The surface that the binder covers on this target, a DUF2577 family protein from Listeria, combines strand residues, the loops beside them and a short run of helix. It is chemically mixed: acidic side chains lie close to an exposed arginine, with small polar and greasy residues between them. The binder is an antibody Fv, whose heavy and light chains share this surface. Every structure and every binding outcome described here is computed, not measured, so whether any of these designs really binds is unknown.

Target sequence: MKRQIQQIVMGIMQTSGSADFIPALVVSDTPLRIKIKDNDKLILEDEQLILSETVSEKALASGDSVMLGQLQGGQQFFVIDKIAR
Starting binder, heavy chain then light chain: VH: DVQLQESGPSLVKPSQTLSLTCSVTGDSVSSGDWSWIRKFPGNRLEYMGYVFSEGKTGYNPSLKSRISITRDTSKNQYYLDLNSVTTEDTATYYCANTVKAYWGQGTLVTVSA VL: DIVLTQSPATLSVTPGNSVSLSCRASQSVGAYLHWYQQKSHESPRLLIKAASSLMSGIPSRFSGSGSGTDFTLSINSVETEDFGMYFCQQYVKSPLTFGGGTKLEIK

The predicted pose of the binder on its target:
Amino acid sequence: MKRQIQQIVMGIMQTSGSADFIPALVVSDTPLRIKIKDNDKLILEDEQLILSETVSEKALASGDSVMLGQLQGGQQFFVIDKIAR
Amino acid sequence: DVQLQESGPSLVKPSQTLSLTCSVTGDSVSSGDWSWIRKFPGNRLEYMGYVFSEGKTGYNPSLKSRISITRDTSKNQYYLDLNSVTTEDTATYYCANTVKAYWGQGTLVTVSA
Amino acid sequence: DIVLTQSPATLSVTPGNSVSLSCRASQSVGAYLHWYQQKSHESPRLLIKAASSLMSGIPSRFSGSGSGTDFTLSINSVETEDFGMYFCQQYVKSPLTFGGGTKLEIK
């Protein structure tokens, strides 16, 4: 009983996901698609993306580098801003 | 310098599959964003879907059960298949790369018994 | 789906006069809005990218403004070659959607 409860709690904690800051690349702007790192299969779009007011008012373009904030749960990403060059 | 050209039948019967080809010159369909868009009578435009790098596709939910977009990189072509058409699918069909703003000339497809 | 409502449906103008075309979105699209021109028997032509960025080769008499839900395409001193259909298009969220269009015609 006690061990089962501990294993369930550890599993929940490990799968809950933490927030993180992640550099990414805009690979398409019609619609907006963003690739994390050099992983061509990890492409974010639509409801996975939450735009900051900055990137909402100043449209991103293909080739832009951005900083993402990964929300708890790992399913959604906040697009913070372009990374300056 | 980039050219897109639609080809396929101008008349399709209800319940059949509408199949169109986009032939691309001056760029490669193996990368980038390649789309199909249609214009209904009455000037309403509808984005149908795309094929993107590595074969990823995205379809308008209104068409998702009926639409397929594929490509053949050896022929530098990409394709539209629209199943179970009705007269409401009568439209001018365009292939396009909307990121680079390249459009084909469009082809009128009439769905009629 | 994000609905784009263009007004007026038809706009009659004498060449030399200026006009403004309206596009209103059912929810914010930020600056993620394109303007297209389509003349008879031609494909759509991208005029303005990202609400206000004029495409290369487009005359400077065209301009775009707005953000969020209200957008305007302005044409200063309309020329005879400008008559035709104008569409706005949002590209912030799938599915991509177009406005119903404004027909610009000679008065």
């Amino acid at each position: 009983m006690k061990r089962q409860i501990q294993q369930i709690v550890m599993g929940i904690m490990q799968t809950s996901g933490s927030a993180d800051f992640i550099p990414a690349l805009v690979v398409s702007d019609t619609p907006l698609r963003i690739k994390i790192k050099d992983n061509d299969k990890l492409i974010l779009e639509d409801e996975q993306l939450i735009l900051s007011e900055t990137v909402s008012e100043k449209a991103l373009a293909s080739g832009d580098s951005v900083m993402l904030g990964q929300l708890q749960g790992g399913q959604q990403f906040f697009v913070i801003d372009k990374i300056a060059r | 310098d980039v050219q897109l050209q639609e080809s396929g039948p101008s008349l399709v019967k209800p319940s059949q599959t509408l199949s169109l080809t986009c032939s691309v010159t001056g760029d490669s369909v193996s990368s980038g964003d390649w789309s199909w868009i249609r214009k209904f009578p009455g000037n309403r435009l509808e984005y149908m879907g795309y094929v993107f790098s590595e074969g990823k596709t995205g379809y308008n939910p209104s068409l998702k059960s009926r639409i397929s977009i594929t490509r053949d990189t050896s022929k530098n072509q990409y394709y539209l298949d629209l199943n179970s058409v009705t007269t409401e699918d009568t439209a001018t069909y365009y292939c396009a790369n909307t990121v680079k703003a390249y459009w084909g000339q469009g082809t009128l497809v009439t769905v009629s018994a | 789906d994000i609905v784009l409502t263009q007004s007026p449906a038809t706009l009659s103008v004498t060449p030399g006069n200026s006009v403004s075309l309206s596009c209103r979105a059912s929810q914010s699209v930020g600056a993620y809005l394109h303007w297209y021109q389509q003349k008879s028997h031609e494909s759509p032509r991208l005029l303005i990218k990202a609400a206000s960025s004029l495409m290369s080769g487009i005359p400077s008499r065209f301009s775009g403004s707005g953000s969020g839900t209200d957008f305007t395409l302005s044409i200063n001193s309309v020329e005879t070659e400008d008559f035709g259909m104008y569409f706005c298009q949002q590209y912030v969220k799938s599915p991509l959607t177009f406005g119903g269009g404004t027909k610009l015609e000679i008065k």

Residues are counted sequentially along each chain, not by an antibody numbering scheme. In the starting model, heavy Asp33 pairs with target Arg33 and hydrogen-bonds to target Ser28. Heavy Tyr50 and Phe52 pack nearby, and heavy Lys56 forms a salt bridge with target Glu45. On the light chain, Tyr32 lies against target Leu51, Ser56 and Ala59, Lys49 pairs with target Asp29, and Tyr91 and Leu96 cover the loop around target Thr30. This design is the first parent.

The first variant makes three light-chain replacements: Gly30Phe and Ala31Gln in CDR-L1, and Ala50Ser in CDR-L2. Together they are predicted to weaken binding greatly, and the parent is kept. In the parent, Ala31 shares a backbone hydrogen bond with target Ser56 and packs on target Glu57, while Gly30 and Ala50 only graze target Ser56 and Ala59. The new contacts are not modelled with confidence. All three side chains are larger than those they replace, so crowding is a possible cause, but the loss cannot be divided among them.

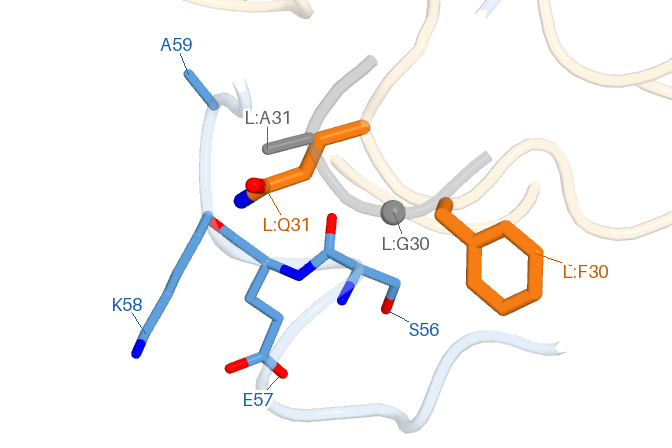
Light Ala31Gln and Gly30Phe near target Ser56, Glu57, Lys58 and Ala59, with old side chains gray, new ones orange and target residues blue. Dashes in these pictures mark polar contacts in a single prediction; the text goes by what most predictions agree on, which may be fewer bonds.

Next come heavy Val99Pro in CDR-H3, light Gly30Ser in CDR-L1 and light Lys93Asn in CDR-L3. This combination, too, is predicted to weaken binding greatly, so the parent stands. Val99 touches target Ser28, Asp29 and Thr30 only lightly, Gly30 has a slight contact with target Ser56, and Lys93 sits at the edge of target Asp46. Losing the lysine's positive charge beside an aspartate may contribute, but the new arrangement is uncertain and no single replacement can be blamed.

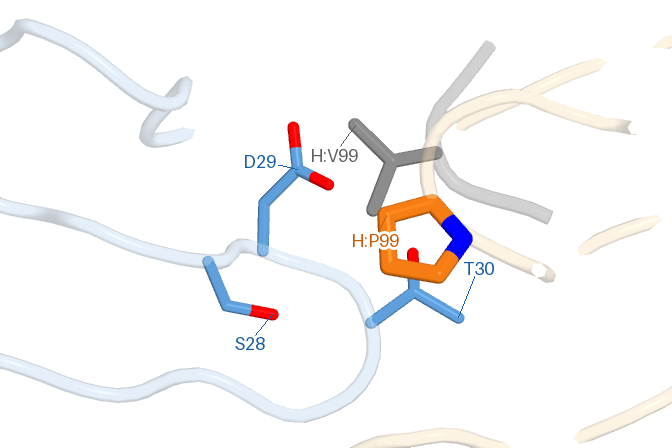
Heavy Val99Pro beside target Ser28, Asp29 and Thr30.

Light Ser94Thr, in CDR-L3, is a single replacement. It is predicted to leave binding about unchanged, and the parent is retained. Serine bonds to target Asp46 through both its backbone and its side chain. Threonine keeps both bonds and adds packing on target Pro31 and Asp46. The likely reason for so small an effect is that the two side chains share the same hydroxyl group and differ by only one methyl.

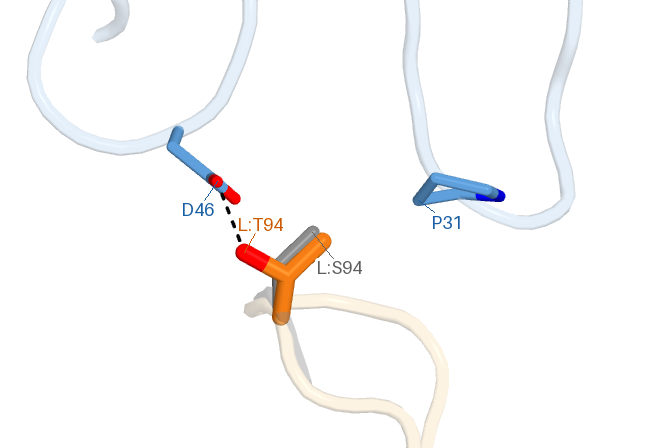
Light Ser94Thr beside target Pro31 and Asp46.

Two CDR1 loops change in the next variant, through heavy Asp33Glu and light Gly30Tyr. The pair is predicted to weaken binding greatly and is not carried forward. Asp33 had bonded to target Ser28 and paired with target Arg33. Glutamate preserves the charge but is longer, and tyrosine is far bulkier than glycine, so either may fit poorly. The model does not place the new side chains confidently enough to say which matters more.

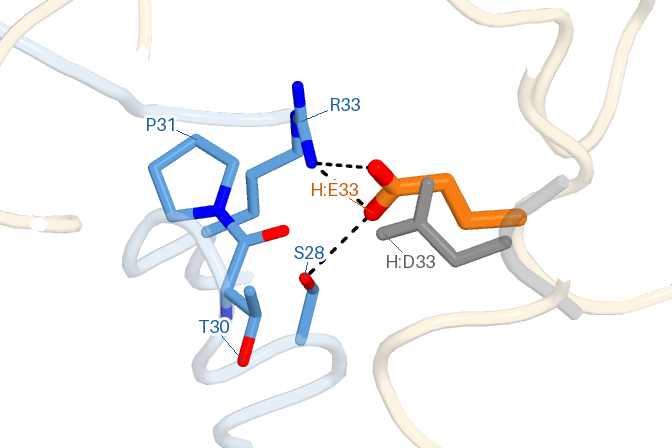
Heavy Asp33Glu near target Ser28, Thr30, Pro31 and Arg33.

Light Tyr91Asn is made alone, in the middle of CDR-L3. It is predicted to weaken binding greatly, leaving the parent in place. Tyr91 packs on target Asp29 and Thr30, whereas no reliable contacts can be assigned to the asparagine. The probable cost is the aromatic ring, since asparagine is smaller and offers much less surface for packing.

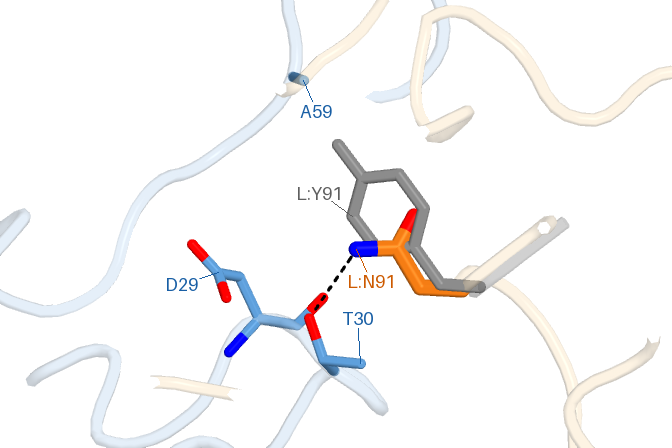
Light Tyr91Asn near target Asp29, Thr30 and Ala59.

Light Ala50Val, in CDR-L2, is also made alone. Binding is predicted to weaken greatly, and the parent remains. Alanine has only a slight contact with target Ala59, and the valine's position is uncertain. Because valine is the larger residue, a lack of room is a reasonable inference, though the contacts do not prove it.

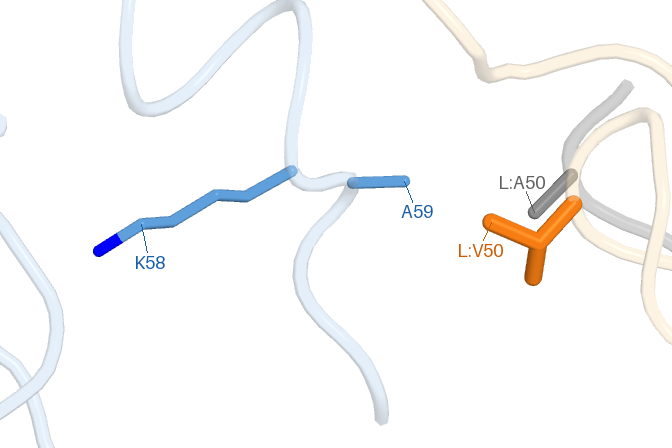
Light Ala50Val near target Lys58 and Ala59.

Light Tyr32Phe in CDR-L1 is combined with light Tyr91Gly in CDR-L3. The double replacement is predicted to weaken binding, by a plain margin, and is set aside. Phe32 still packs on target Leu51, Ser56 and Ala59 and adds Leu32 and Leu60, but it loses the side-chain hydrogen bonds to the backbone of target Val55 and Leu60. Gly91 gives up the packing on target Asp29 and Thr30, keeping only a backbone hydrogen bond with target Leu32. A few small contacts appear on the heavy chain. The missing tyrosine hydroxyl and the missing ring at 91 could each contribute, and this variant does not separate them.

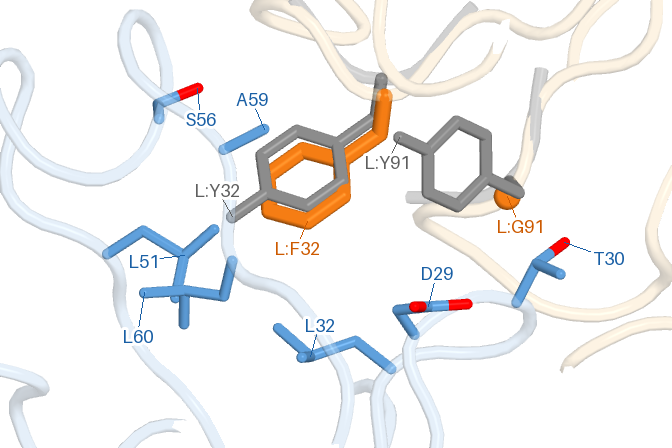
Light Tyr32Phe and Tyr91Gly near target Asp29, Thr30, Leu32, Leu51, Ser56, Ala59 and Leu60.

At the same CDR-L1 position, light Tyr32Val is made alone. It is predicted to weaken binding greatly, so the parent is unchanged. Tyrosine supplies both packing on target Leu51, Ser56 and Ala59 and hydrogen bonds to the backbone of target Val55 and Leu60. Valine has neither an aromatic ring nor a hydroxyl, which probably explains the loss, although its own contacts are not confidently modelled.

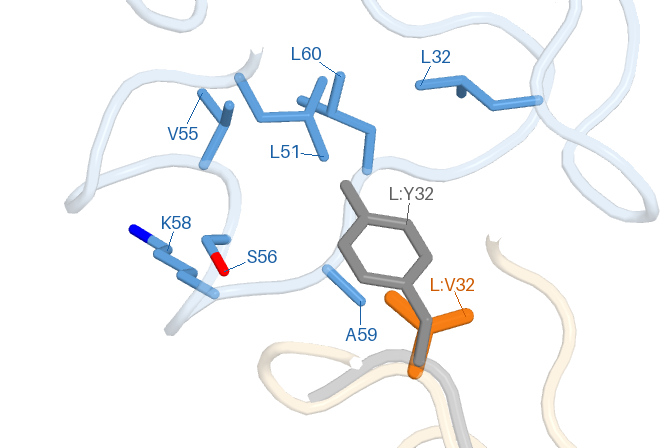
Light Tyr32Val, laid onto the earlier design's pose, near target Leu32, Leu51, Val55, Ser56, Lys58, Ala59 and Leu60.

Heavy Thr98Leu in CDR-H3 is paired with light Ser94Thr. Together they are predicted to strengthen binding, and this variant becomes the new parent. Thr98 had grazed target Thr30, while Leu98 packs on it. Thr94 again keeps its bonds to target Asp46 and packs on target Pro31. Since Ser94Thr made little difference alone, the larger, greasier leucine is the likelier source of the gain, though the two may act together.

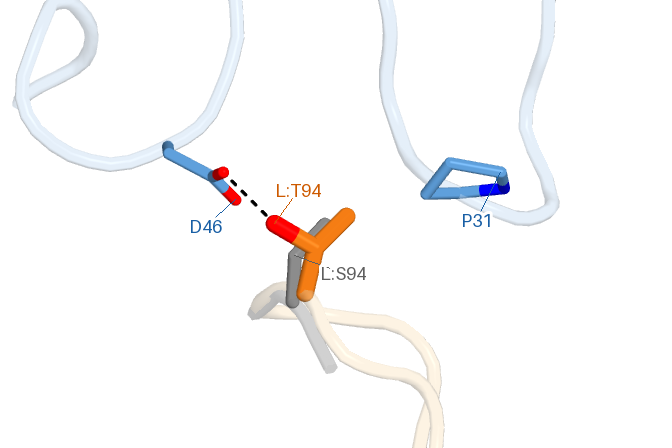
Light Ser94Thr beside target Pro31 and Asp46, in the variant that also carries heavy Thr98Leu.

Heavy Asp33Ile puts a nonpolar side chain in CDR-H1. It is predicted to weaken binding greatly, and the parent is kept. The aspartate's hydrogen bond to target Ser28 and salt bridge with target Arg33 are ones isoleucine cannot make. How far that accounts for the result is unclear, because the new contacts are not reliably modelled.

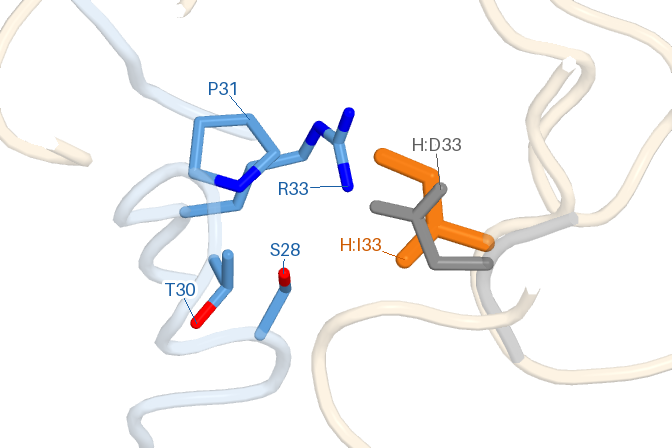
Heavy Asp33Ile, laid onto the earlier design's pose, near target Ser28, Thr30, Pro31 and Arg33.

Heavy Lys56His in CDR-H2 is joined by light Tyr91Pro in CDR-L3. This pair is predicted to weaken binding greatly and goes no further. Lys56 had formed a salt bridge with target Glu45, and His56 holds no lasting contact. Pro91 still packs on target Thr30 and shares a backbone hydrogen bond with target Leu32, but the packing on target Asp29 is gone. Loss of the lysine's charge and of the tyrosine's ring are both plausible causes, and they cannot be separated here.

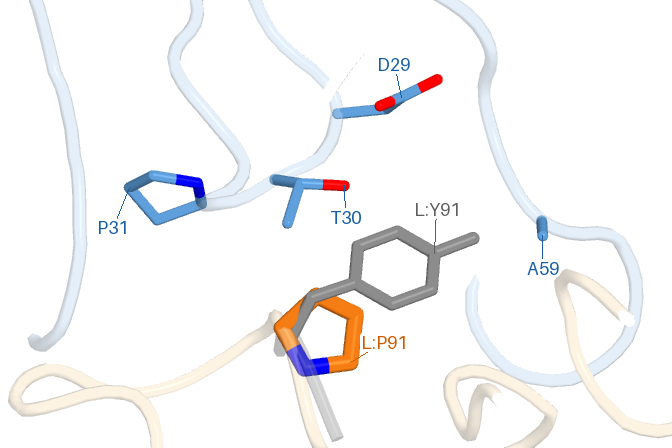
Light Tyr91Pro near target Asp29, Thr30, Pro31 and Ala59.

Heavy Phe52Leu is a single replacement in CDR-H2. It is predicted to weaken binding, plainly but not drastically, and the parent stays. Phe52 packs on target Val27, Arg33 and Ile43, while Leu52 keeps only Arg33. The smaller, nonaromatic side chain probably covers less of this patch.

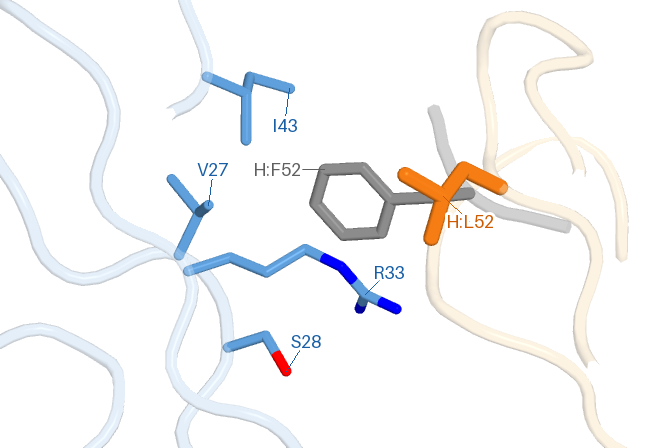
Heavy Phe52Leu near target Val27, Ser28, Arg33 and Ile43.

Heavy Val99Thr alters CDR-H3 alone. It is predicted to strengthen binding and is adopted as the parent. Valine had only packed on target Ser28. Threonine hydrogen-bonds to target Ser28 and to the backbone of target Asp29 and Thr30, and it packs on Asp29. The gain probably comes from exchanging a methyl for a hydroxyl at a polar part of the surface.

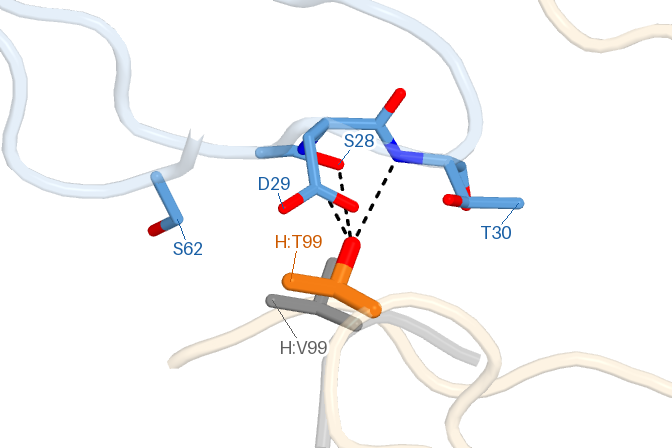
Heavy Val99Thr near target Ser28, Asp29, Thr30 and Ser62.

Heavy Lys56Asp and light Tyr91Leu are then made together. They are predicted to weaken binding greatly, and the parent holds. Asp56 makes no stable contact in place of the salt bridge with target Glu45. Leu91 packs on target Thr30 and gains a backbone hydrogen bond with target Leu32, but it loses Asp29. Placing a negative charge near a glutamate is probably unfavorable, while the loss of the tyrosine ring may also count.

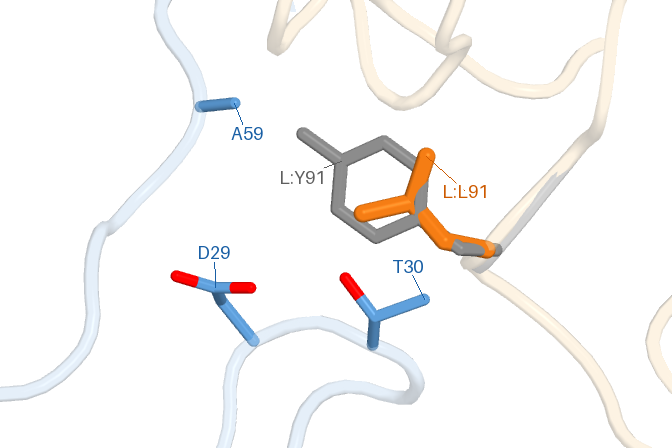
Light Tyr91Leu near target Asp29, Thr30 and Ala59.

Three replacements follow as a set: heavy Asp33Leu in CDR-H1, heavy Glu54Asp in CDR-H2 and light Val92Ile in CDR-L3. The set is predicted to strengthen binding and becomes the parent. Leu33 gives up the salt bridge with target Arg33 and the bond to target Ser28, and instead packs on Ser28 and Pro31. Heavy Tyr50 now packs on target Pro31 and hydrogen-bonds to Arg33. Ile92 packs on target Leu51, where valine had only brushed it, and residue 54 stays peripheral. Added greasy packing may help, but the credit is shared. The contacts do not explain why leucine is accepted at heavy 33 here when isoleucine, in an earlier parent, was not.

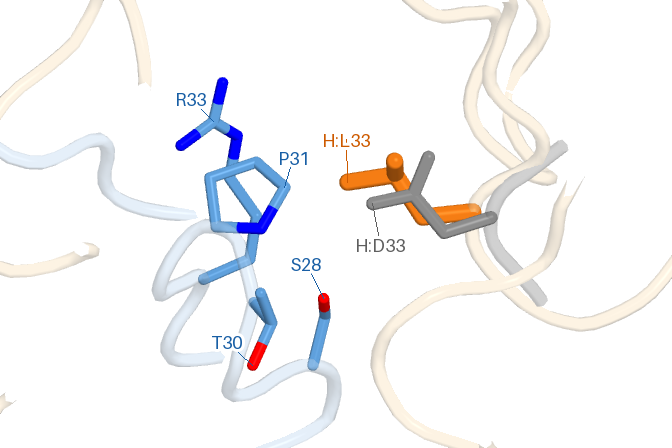
Heavy Asp33Leu near target Ser28, Thr30, Pro31 and Arg33.

Heavy Phe52Leu returns, now with light Lys49Arg from the light-chain framework. The two are predicted to leave binding about unchanged, so the parent is not replaced. Leu52 retains packing on target Ile43 but loses Val27, and Arg49 preserves the salt bridge with target Asp29, as expected from its equal charge. Whether arginine offsets the smaller side chain, or the changed surroundings make Phe52 less important, remains open.

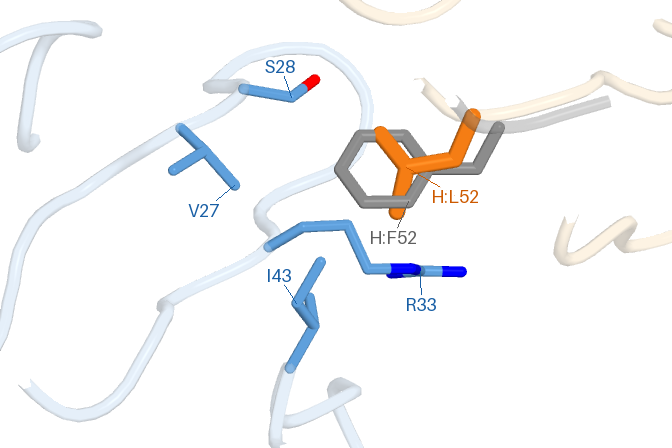
Heavy Phe52Leu near target Val27, Ser28, Arg33 and Ile43, in the variant that also carries light Lys49Arg.

Heavy Tyr50Val in CDR-H2 accompanies light Thr94Arg in CDR-L3. The combination is predicted to weaken binding greatly, and the parent is retained. Val50 has no firm contact, whereas Tyr50 had packed on target Pro31 and Arg33 and bonded to Arg33. Arg94 forms salt bridges with target Glu45 and Asp46 but loses threonine's hydrogen bonds to Asp46. Contacts from heavy Phe52 to target Ile43 and from heavy Thr99 to target Asp29 also disappear. The new charge pairs evidently do not make up for the combined losses in the prediction, and valine's lack of a ring and hydroxyl is one likely cause.

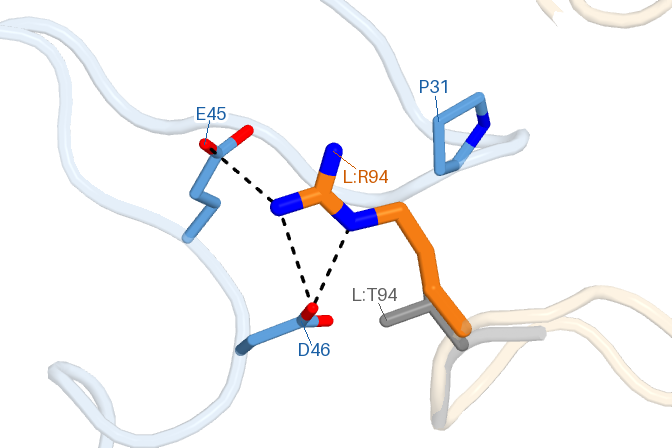
Light Thr94Arg near target Pro31, Glu45 and Asp46.

The overall best design is therefore the parent that carries heavy Asp33Leu, Glu54Asp, Thr98Leu and Val99Thr with light Val92Ile and Ser94Thr. It is predicted to bind far more strongly than the starting design, though its modelled interface is only moderately confident.

Final binder, heavy chain then light chain: VH: DVQLQESGPSLVKPSQTLSLTCSVTGDSVSSGLWSWIRKFPGNRLEYMGYVFSDGKTGYNPSLKSRISITRDTSKNQYYLDLNSVTTEDTATYYCANLTKAYWGQGTLVTVSA VL: DIVLTQSPATLSVTPGNSVSLSCRASQSVGAYLHWYQQKSHESPRLLIKAASSLMSGIPSRFSGSGSGTDFTLSINSVETEDFGMYFCQQYIKTPLTFGGGTKLEIK

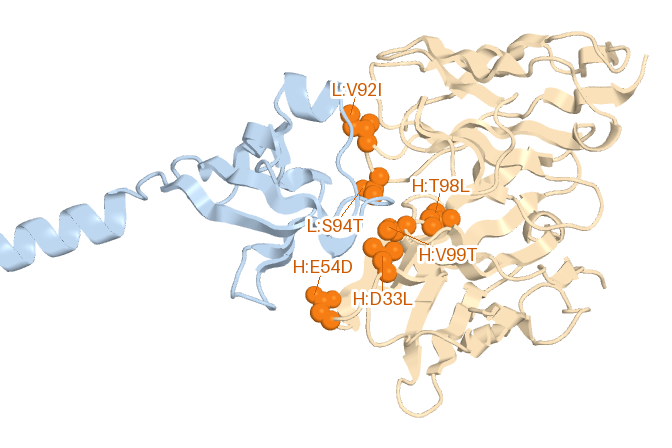
The whole final complex, with the target pale blue, the binder pale orange and the side chains that differ from the start shown as orange spheres.

For this target, the predictions favor a binder that keeps its aromatic anchors and matches polar groups closely. Light Tyr32 appears to need both its ring, against target Leu51, Ser56 and Ala59, and its hydroxyl, for the backbone of target Val55 and Leu60. Valine alone is predicted to be much worse, and phenylalanine was tested only alongside a second change. Light Tyr91 is best left as tyrosine over target Asp29 and Thr30: asparagine alone fails in the predictions, and glycine, proline and leucine do no better in combinations. Heavy Tyr50 also looks valuable against target Pro31 and Arg33, although its one replacement was not isolated.

Around the target's Ser28 to Thr30 stretch, the predictions favor a small hydroxyl side chain at heavy 99 and probably a greasy one at heavy 98. Heavy 33 can be leucine in the final setting, but isoleucine alone and glutamate in combination fared badly in earlier parents, so greasiness is no general rule there. Heavy 52 favors phenylalanine in one setting and tolerates leucine in another, when light Lys49 is also arginine.

Charge should complement the target. A positive side chain at light 49 suits target Asp29, and lysine at heavy 56 faces target Glu45 in the earlier models; histidine and aspartate there appear only in weakened combinations. At light 94, serine and threonine both satisfy target Asp46, while arginine gains charge pairs without rescuing its combination. Finally, the predictions advise against enlarging light Ala50, and they give no support for replacing light Gly30, though its changes were never tested alone.